An antibody Fv against a DUF3173 domain-containing protein

An asparagine on one of the target's helices is the most distinctive residue of this site: the starting antibody reaches it with all three light-chain CDR loops. The target is a DUF3173 domain-containing protein from Bacillales, and the sequence may be just one domain of it. All the structures and binding effects here are computational predictions, with no experimental measurement behind them.

Target sequence: MRKITVEKTARILNDFNISFTEGAVKSLVQRQLLKTVPLEYEKRRNSKYNFAIPIKTLGDFLRDKGFTDDEIKNALPYGVEI

Starting design: VH: EVQLQESGPSLVKPSQTLSLTCSVTGDSVARYDWSWIRKFPGNKLEYMGYISDEGDTHYHPSLKSRISITRDTSKNQHYLQLSSVTTEDTATYYCANRRGNYWGEGTLVTVSA VL: DIVLTQSPATLSVTPGDSVSLSCRASQSVSTLLHWYQQKSHESPRLLIKYAKHLQSGIPSRFSGSGSGTDFTLSINSVETEDFGMYFCQQTYQRNPTFGGGTKLEIK

Backbone model:
């Protein structure tokens, strides 16, 4: 499952003018507007959080905000499916 | 606040390798995709390539045989190497994140005998 | 490569005028067209992503429109700080390209 850190999610949402902080992303998670999965700490730990957002979840969230598949794909890692 | 600063030689001789450093402050270099862009005399911008936060690279097809973008997380830096330079490589070089909202100040590199 | 043609090359205006800058793509780039400003001796500054999405900290007098091949950057009531170069960029292809720029200068 491809997933994105809270930090990277915040930067992507900022690019779309949806959210400007990691705290705002945490609020979306607490309100169950973004589902999460565990983030394994032993590999590629660029995050201070022990959870991450699945790419498909973020794609669905952005699609619900009215962004196109092309725009969403452009903001996500290259080659991933949404 | 993320800040970027390019450093390296301002003068390089033809056939040598141009090596530039982008120093990152305010956040970890490992958290971003990093791009190099250059501006030629006459205001033409060229996207040279990027390194992803996972370490994968993508390069402009015309530069693919001569370019390398790398990073060093312990120094919080990423790098451009461009081999076999000619006078056509004279430009102002910028590092930026791939999304384009953080840019370095740029550094002029002149390739001259 | 997708060629982006910006017009006019130079646009001379008086502060307070409203202006439009054009960017035309040689083939469709969907909405994956972005606008940068670059003043003398400064690095590029991202104004607009995805044709119309104004970036944080950019004044509301800037706006963007278009999709496919024809895009417009509009500045309502130009201020003296707005003079400089404007570039469009497409990211539809894996190899992004930039337009040749429009110079906005004081009349």
């Amino acid at each position: 499952m491809r997933k994105i850190t809270v930090e990277k999610t915040a930067r992507i949402l900022n690019d779309f003018n949806i959210s400007f902080t990691e705290g705002a992303v945490k609020s979306l998670v607490q309100r169950q507007l973004l589902k999460t999965v565990p983030l394994e700490y032993e590999k590629r730990r660029n995050s201070k959080y022990n959870f991450a957002i699945p790419i498909k979840t973020l794609g669905d969230f952005l699609r619900d905000k009215g962004f196109t598949d092309d725009e969403i794909k452009n903001a996500l890692p290259y080659g991933v499916e949404i | 606040e993320v800040q970027l600063q390019e450093s390296g030689p301002s003068l390089v001789k033809p056939s040598q390798t141009l090596s530039l450093t982008c120093s990152v402050t305010g956040d970890s270099v490992a958290r971003y995709d990093w791009s190099w862009i250059r501006k030629f005399p006459g205001n033409k911008l060229e996207y040279m390539g990027y390194i992803s936060d996972e370490g994968d690279t993508h390069y402009h097809p015309s530069l693919k045989s001569r370019i390398s973008i790398t990073r060093d997380t312990s120094k919080n830096q990423h790098y451009l190497q461009l081999s076999s330079v000619t006078t056509e490589d004279t430009a102002t070089y910028y590092c930026a994140n791939r999304r384009g909202n953080y840019w370095g100040e740029g550094t002029l590199v002149t390739v001259s005998a | 490569d997708i060629v982006l043609t910006q017009s006019p090359a130079t646009l001379s205006v008086t502060p307070g005028d409203s202006v439009s800058l054009s960017c035309r793509a040689s083939q469709s780039v969907s909405t994956l067209l972005h606008w940068y400003q670059q003043k003398s001796h400064e690095s590029p500054r991202l104004l607009i992503k995805y044709a119309k999405h104004l970036q944080s900290g950019i004044p509301s007098r800037f706006s963007g429109s278009g999709s496919g091949t024809d895009f417009t950057l509009s500045i309502n009531s130009v201020e003296t700080e707005d003079f400089g170069m404007y570039f469009c960029q497409q990211t539809y292809q894996r190899n992004p390209t930039f337009g040749g720029g429009t110079k906005l200068e004081i009349k």

Binder residues carry H: for the heavy chain or L: for the light chain, and target residues have no prefix. Numbering is sequential along each chain and follows no antibody scheme.

The asparagine is N74. The light chain covers it and its acidic neighbors D70 and E71, and also touches F16, F67 and Y78. The heavy chain faces a mixed run of charges, R2, E7, K8, R11 and D15. Each step makes its substitutions in the baseline, the best design up to that point, and is judged against it.

Step 1. H:D53→R and L:L54→Y are made together. In CDR-H2, H:D53 forms a salt bridge with K8, while in CDR-L2 the backbone of L:L54 hydrogen-bonds to N17. The pair is computed to be strongly unfavorable, and the baseline stays. The complex cannot be placed with confidence, so there are no new contacts to read. An arginine facing K8, with R11 nearby, would turn attraction into repulsion. That is a plausible cause, though the tyrosine may contribute too.

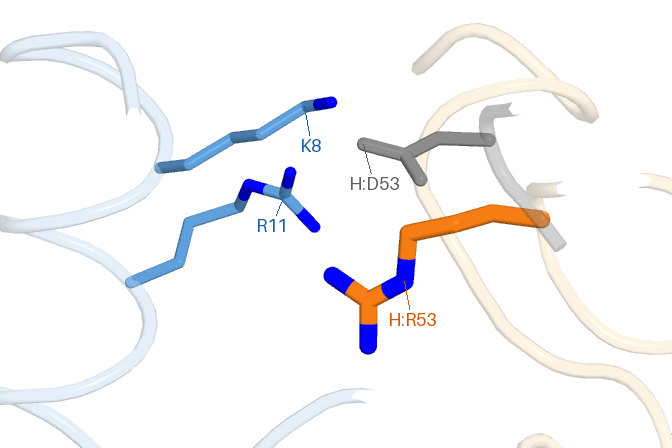
H:D53→R beside K8 and R11, with the old side chain in gray, the new one in orange and the target's residues in blue. The close-ups each come from a single predicted structure, whose polar contacts are dashed; the text counts only contacts that most of the models share.

Step 2. L:Y50→S is combined with L:R94→V. L:Y50, in CDR-L2, lies against F16, E71 and N74 and hydrogen-bonds to N74; L:R94, in CDR-L3, rests on Y78. The computed effect is unfavorable by a wide margin, and neither is kept. Valine still reaches Y78, but serine retains only the contact with E71. Elsewhere, H:R31 gains a salt bridge with E22, and the hydrogen bonds from H:R99 to the A75 backbone and from L:L54 to N17 disappear. Losing the ring that spans F16 and N74 looks the likelier cause, although the substitutions are not separated.

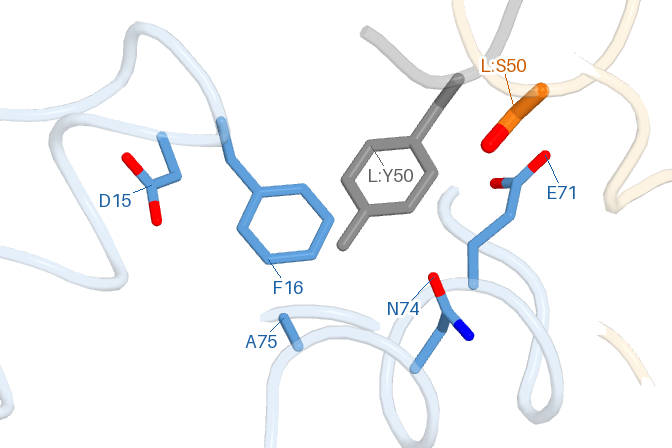
L:Y50→S with the target's D15, F16, E71, N74 and A75.

Step 3. Two substitutions fall in CDR-H1, H:D27→Q and H:Y32→G. The aspartate only grazes R11, whereas the tyrosine packs against it. Together they are computed to be about neutral, so the starting design remains the baseline. Glutamine stays at the fringe of R11, and glycine makes no lasting contact. New salt bridges join H:D53 to R11 and H:E54 to K8, while H:R99 loses its hydrogen bond to A75. The tyrosine seems dispensable here, perhaps because the acidic CDR-H2 residues compensate.

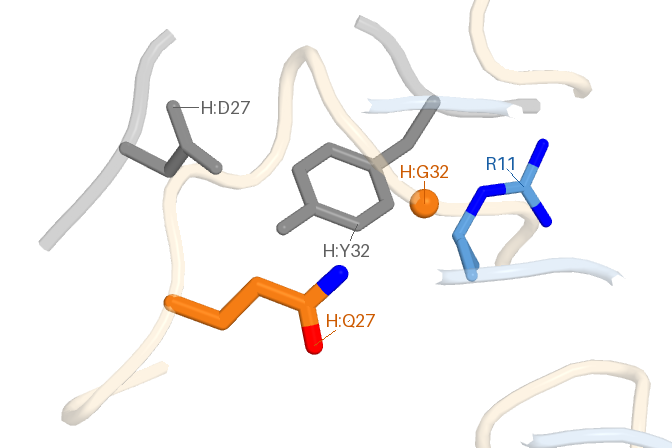
H:Y32→G and H:D27→Q shown with R11.

Step 4. L:Y50→E, made alone, replaces the ring that touches F16, E71 and N74 with a carboxylate. This is computed to be highly unfavorable and is dropped. No reliable binding pose emerges. Since nothing else changes, position L:50 clearly matters to the prediction. Glutamate probably costs twice, removing aromatic packing and putting negative charge near E71 and D15.

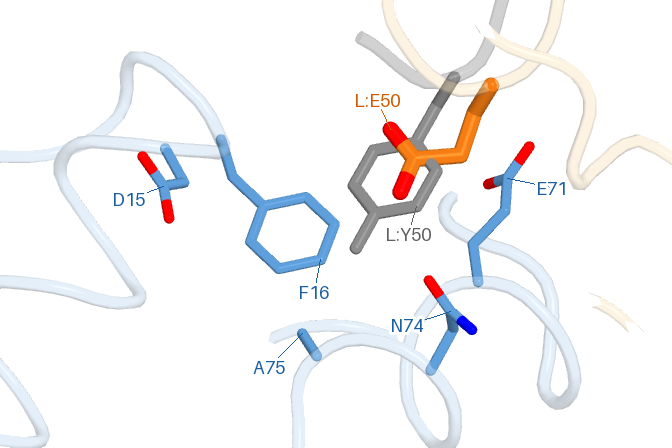
L:Y50→E among D15, F16, E71, N74 and A75.

Step 5. L:Y50→W exchanges the same tyrosine, with its packing and its hydrogen bond to N74, for a larger aromatic. The computed outcome is essentially unchanged, and the baseline keeps tyrosine. Tryptophan preserves the contacts with F16 and E71, still hydrogen-bonds to N74, and extends to D15 and A75. The position appears to suit a broad, uncharged ring with a hydrogen-bonding group, but covering more surface brings no evident gain.

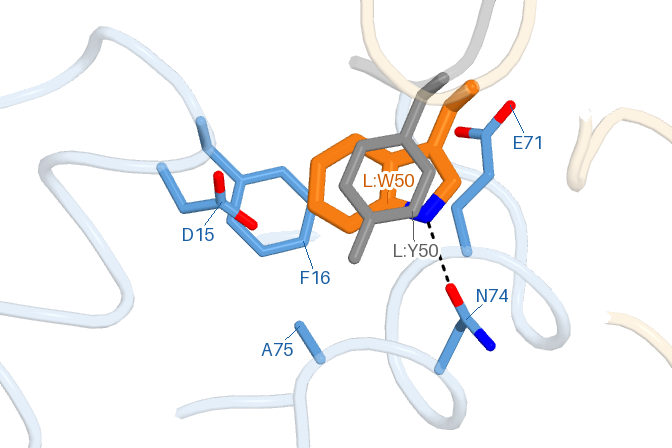
L:Y50→W in the neighborhood of D15, F16, E71, N74 and A75.

Step 6. L:S30→N accompanies L:Y50→D. The serine, in CDR-L1, touches and hydrogen-bonds to D70, and the tyrosine sits on F16, E71 and N74. The combination is computed to be very unfavorable and is set aside. Its docking is too uncertain to interpret. Aspartate presumably shares the problems of glutamate in step 4, which could explain the whole result and leaves the effect of the asparagine unknown.

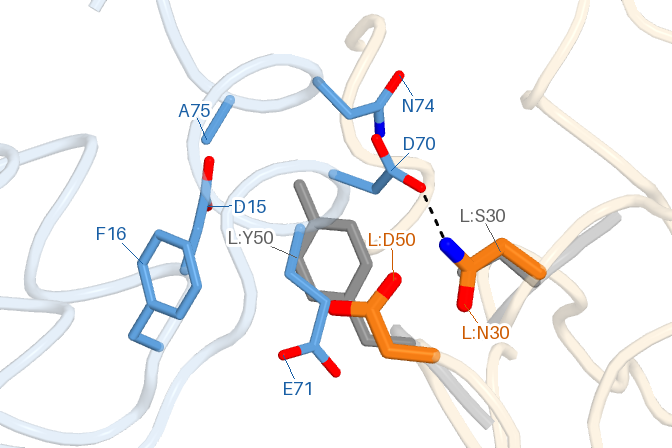
L:Y50→D and L:S30→N, drawn with D15, F16, D70, E71, N74 and A75.

Step 7. The substitutions are L:L32→W and L:Q55→Y. L:L32, in CDR-L1, nestles against D70, E71 and N74, while L:Q55, in CDR-L2, just brushes D15 and N17. A large unfavorable effect is computed, leaving the baseline as it is. The model settles on no trustworthy arrangement of the complex. Leucine already lies close against the helix, so tryptophan may be too bulky there, but the added tyrosine cannot be ruled out.

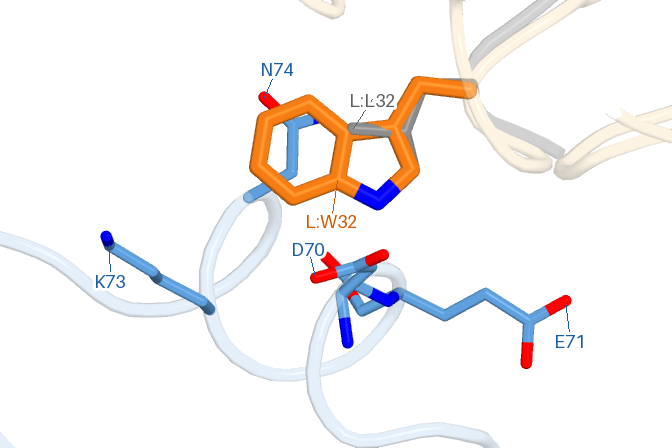
L:L32→W next to D70, E71, K73 and N74.

Step 8. H:Y32→R puts a positive side chain in place of the tyrosine that leans on R11. It is computed to make little difference and is not adopted. The arginine finds no stable partner on the target. H:R31 now sits close to the like-charged R11, and H:R99 trades its hydrogen bond to the A75 backbone for one to the D15 backbone. As in step 3, the starting design seems able to do without the tyrosine's contact.

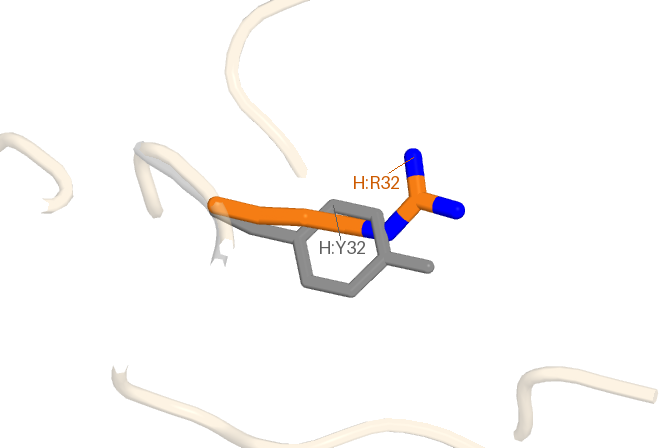
H:Y32→R, with the old binder laid onto the new pose and no target residue near enough to be drawn.

Step 9. H:R31→H changes the neighboring CDR-H1 residue, an arginine that forms a salt bridge with E7 and hydrogen-bonds through its backbone to R11. The substitution is computed to be favorable, and this design becomes the baseline. Histidine packs against both E7 and R11, while H:A30 comes into contact with N46 and H:D53 packs against K8. A compact, mostly neutral ring may fit between opposite charges better than an arginine, which attracts one but repels the other. A salt bridge is not automatically the best use of a position.

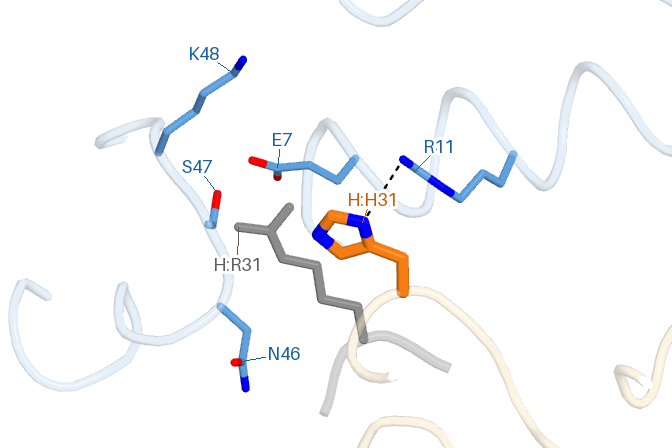
H:R31→H with E7, R11, N46, S47 and K48.

Step 10. H:Y32→V is paired with H:R98→Y. In the current baseline the tyrosine packs on R11, and H:R98, in CDR-H3, hydrogen-bonds to the backbone of N74. The result is computed to be unfavorable, so both are discarded. Valine still touches R11, but the new tyrosine has no consistent contact with the target. L:Y50 gains a hydrogen bond to D15 and L:S56 meets F20, while H:A30 leaves N46, H:H31 leaves R11 and L:L32 leaves D70. Arginine is well suited to binding backbone carbonyls, and losing that anchor may let the interface shift, though valine could share the responsibility.

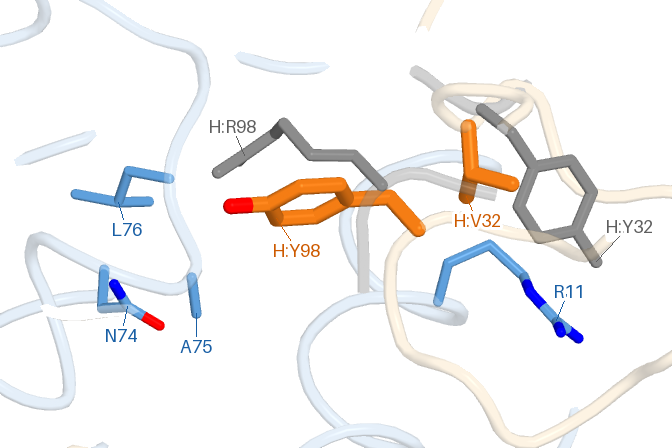
H:R98→Y and H:Y32→V alongside R11, N74, A75 and L76.

Step 11. Within CDR-L1, L:S30→V is made with L:L32→Y. The serine hydrogen-bonds to D70, and the leucine contacts D70, E71 and N74. This pair is computed to be markedly unfavorable and goes no further. No dependable pose is obtained. Valine cannot supply the serine's hydroxyl, and tyrosine may crowd the helix as tryptophan may have in step 7. Either could be enough, and neither is tested alone.

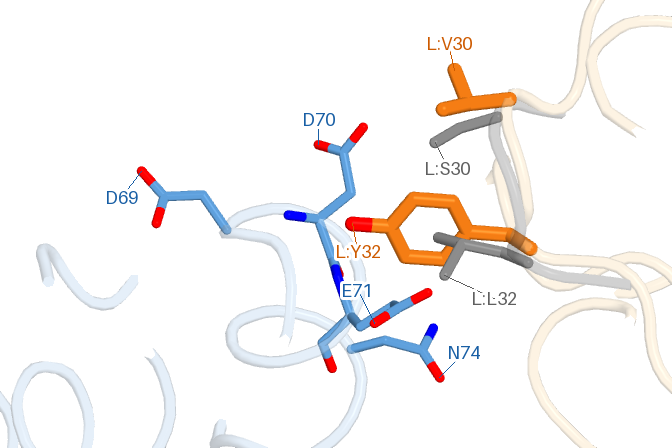
L:L32→Y and L:S30→V near D69, D70, E71 and N74, with the variant laid onto the earlier design's pose.

Step 12. H:Y32→R again replaces the tyrosine lying on R11, this time with histidine at H:31. In this setting it is computed to be unfavorable, and the baseline holds. The arginine now packs against R11, bringing like charges together. The contacts of H:A30 with N46 and of H:H31 with E7 are lost, as is a salt bridge between H:D33 and K8. Uncompensated repulsion probably unsettles the loop, whereas in step 8 the same side chain stayed clear of the target.

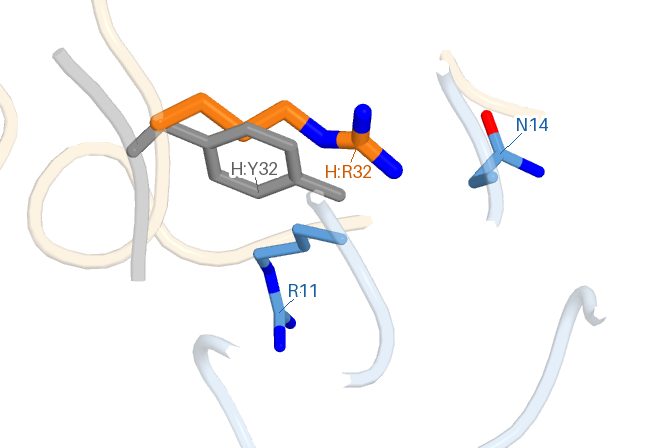
H:Y32→R beside R11 and N14.

Step 13. H:Y32→R is now coupled with H:R99→A. The tyrosine touches R11; H:R99, in CDR-H3, packs against D15 and A75 and forms a salt bridge with D15. Together they are computed to be favorable, and both enter the baseline. H:R32 still lies against R11, but it also makes a salt bridge with D15. Alanine keeps a contact with D15, while the framework residue L:K49 loses its own. The only difference from step 12 is H:R99→A, which suggests that removing one arginine frees D15 for the other and eases the crowding of positive charge. Whether alanine would help without H:R32 is untested.

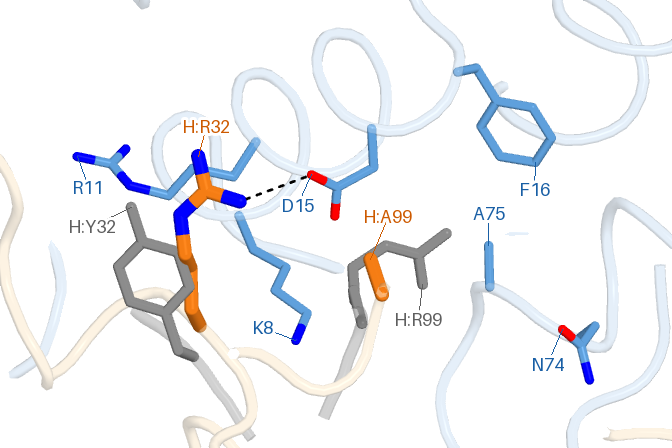
H:Y32→R and H:R99→A with K8, R11, D15, F16, N74 and A75.

Step 14. L:T31→H and L:T91→Q replace two threonines. The first, in CDR-L1, hydrogen-bonds to E71, and the second, in CDR-L3, hydrogen-bonds to N74 through both backbone and side chain. The computed outcome is strongly unfavorable, and the threonines stay. The binding geometry is left unresolved. Both replacements can form hydrogen bonds, but they are larger and may not fit where a short hydroxyl side chain does. Their separate effects are unknown.

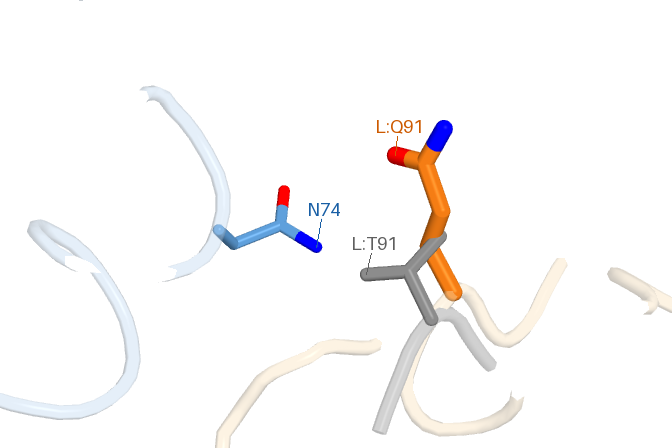
L:T91→Q shown with N74.

Step 15. H:A30→V enlarges a CDR-H1 residue that, in this baseline, makes only glancing contact with N46. The substitution is computed to be roughly neutral, so alanine is retained. Valine does pack against N46, but a little more nonpolar contact with a polar loop residue at the rim apparently counts for little.

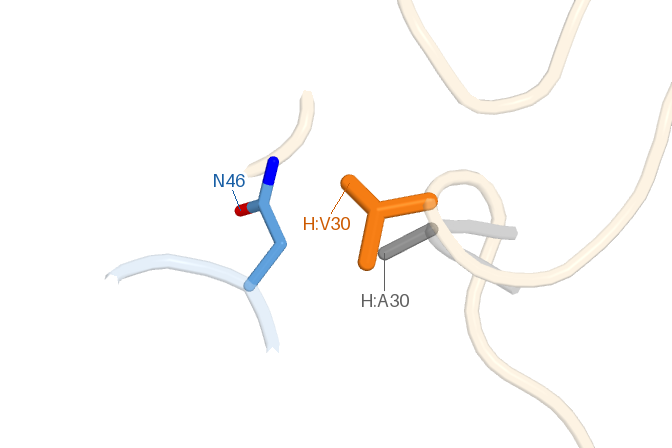
H:A30→V next to N46.

Step 16. H:A99→N is made with L:S56→L. The alanine touches D15, and the serine, in CDR-L2, is only just within reach of N17. This combination is computed to be favorable and becomes the baseline. Asparagine packs against D15, leucine remains marginal to N17, and the backbone hydrogen bond from L:L54 to N17 is lost. These contacts do not explain the gain, and neither substitution can be credited alone.

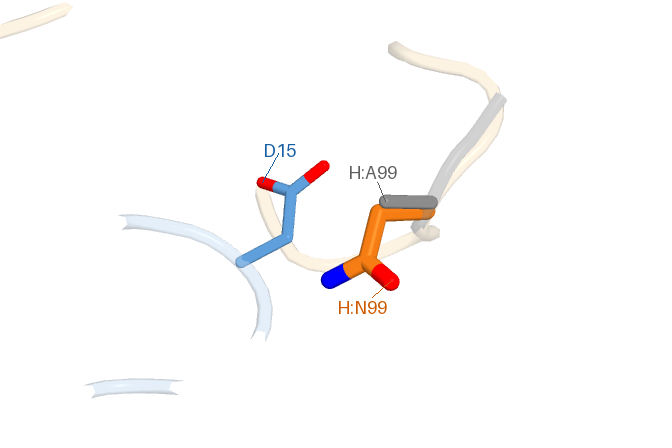
H:A99→N beside D15.

The design from step 16 is the best overall. It is computed to be far more favorable than the start, and its interface is predicted with confidence. Its net substitutions are H:R31→H, H:Y32→R, H:R99→N and L:S56→L.

Final design: VH: EVQLQESGPSLVKPSQTLSLTCSVTGDSVAHRDWSWIRKFPGNKLEYMGYISDEGDTHYHPSLKSRISITRDTSKNQHYLQLSSVTTEDTATYYCANRNGNYWGEGTLVTVSA VL: DIVLTQSPATLSVTPGDSVSLSCRASQSVSTLLHWYQQKSHESPRLLIKYAKHLQLGIPSRFSGSGSGTDFTLSINSVETEDFGMYFCQQTYQRNPTFGGGTKLEIK

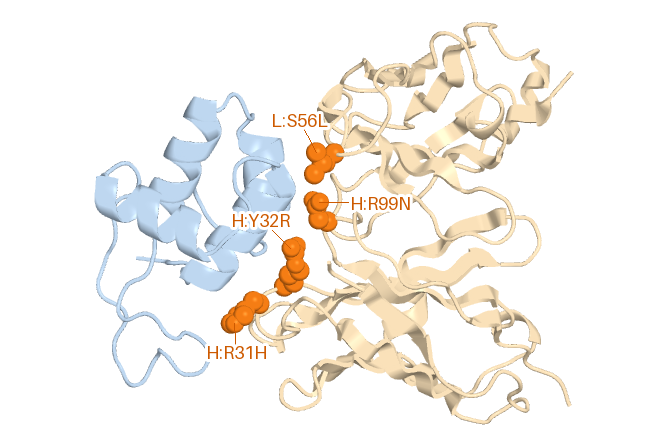
The whole final complex, with the target in pale blue, the binder in pale orange and the side chains that differ from the start as orange spheres.

Around N74, the predictions favor keeping the light chain's close fit. The clearest preference is for an aromatic at L:50, tyrosine or tryptophan, that covers F16 and E71 and hydrogen-bonds to N74. They also favor small hydroxyl residues at L:30, L:31 and L:91 for D70, E71 and N74, leucine at L:32, and arginine at H:98 for the backbone of N74 and L76, although that evidence comes from paired substitutions. L:H53 on F67 and L:R94 on Y78 complete this side of the modelled interface.

On the heavy-chain side, the predictions favor histidine at H:31, against E7, R11 and N46, and an arginine at H:32 that pairs with D15, provided H:99 is small and uncharged. Acidic residues meet the target's positive charges in the final model: H:D27 with R11, H:D33 and H:D53 with K8, and H:E54 with R2. The predictions argue against an acid at L:50 and against arginines at both H:32 and H:99, and, less certainly, against serine at L:50, large rings at L:32 and a positive charge facing K8.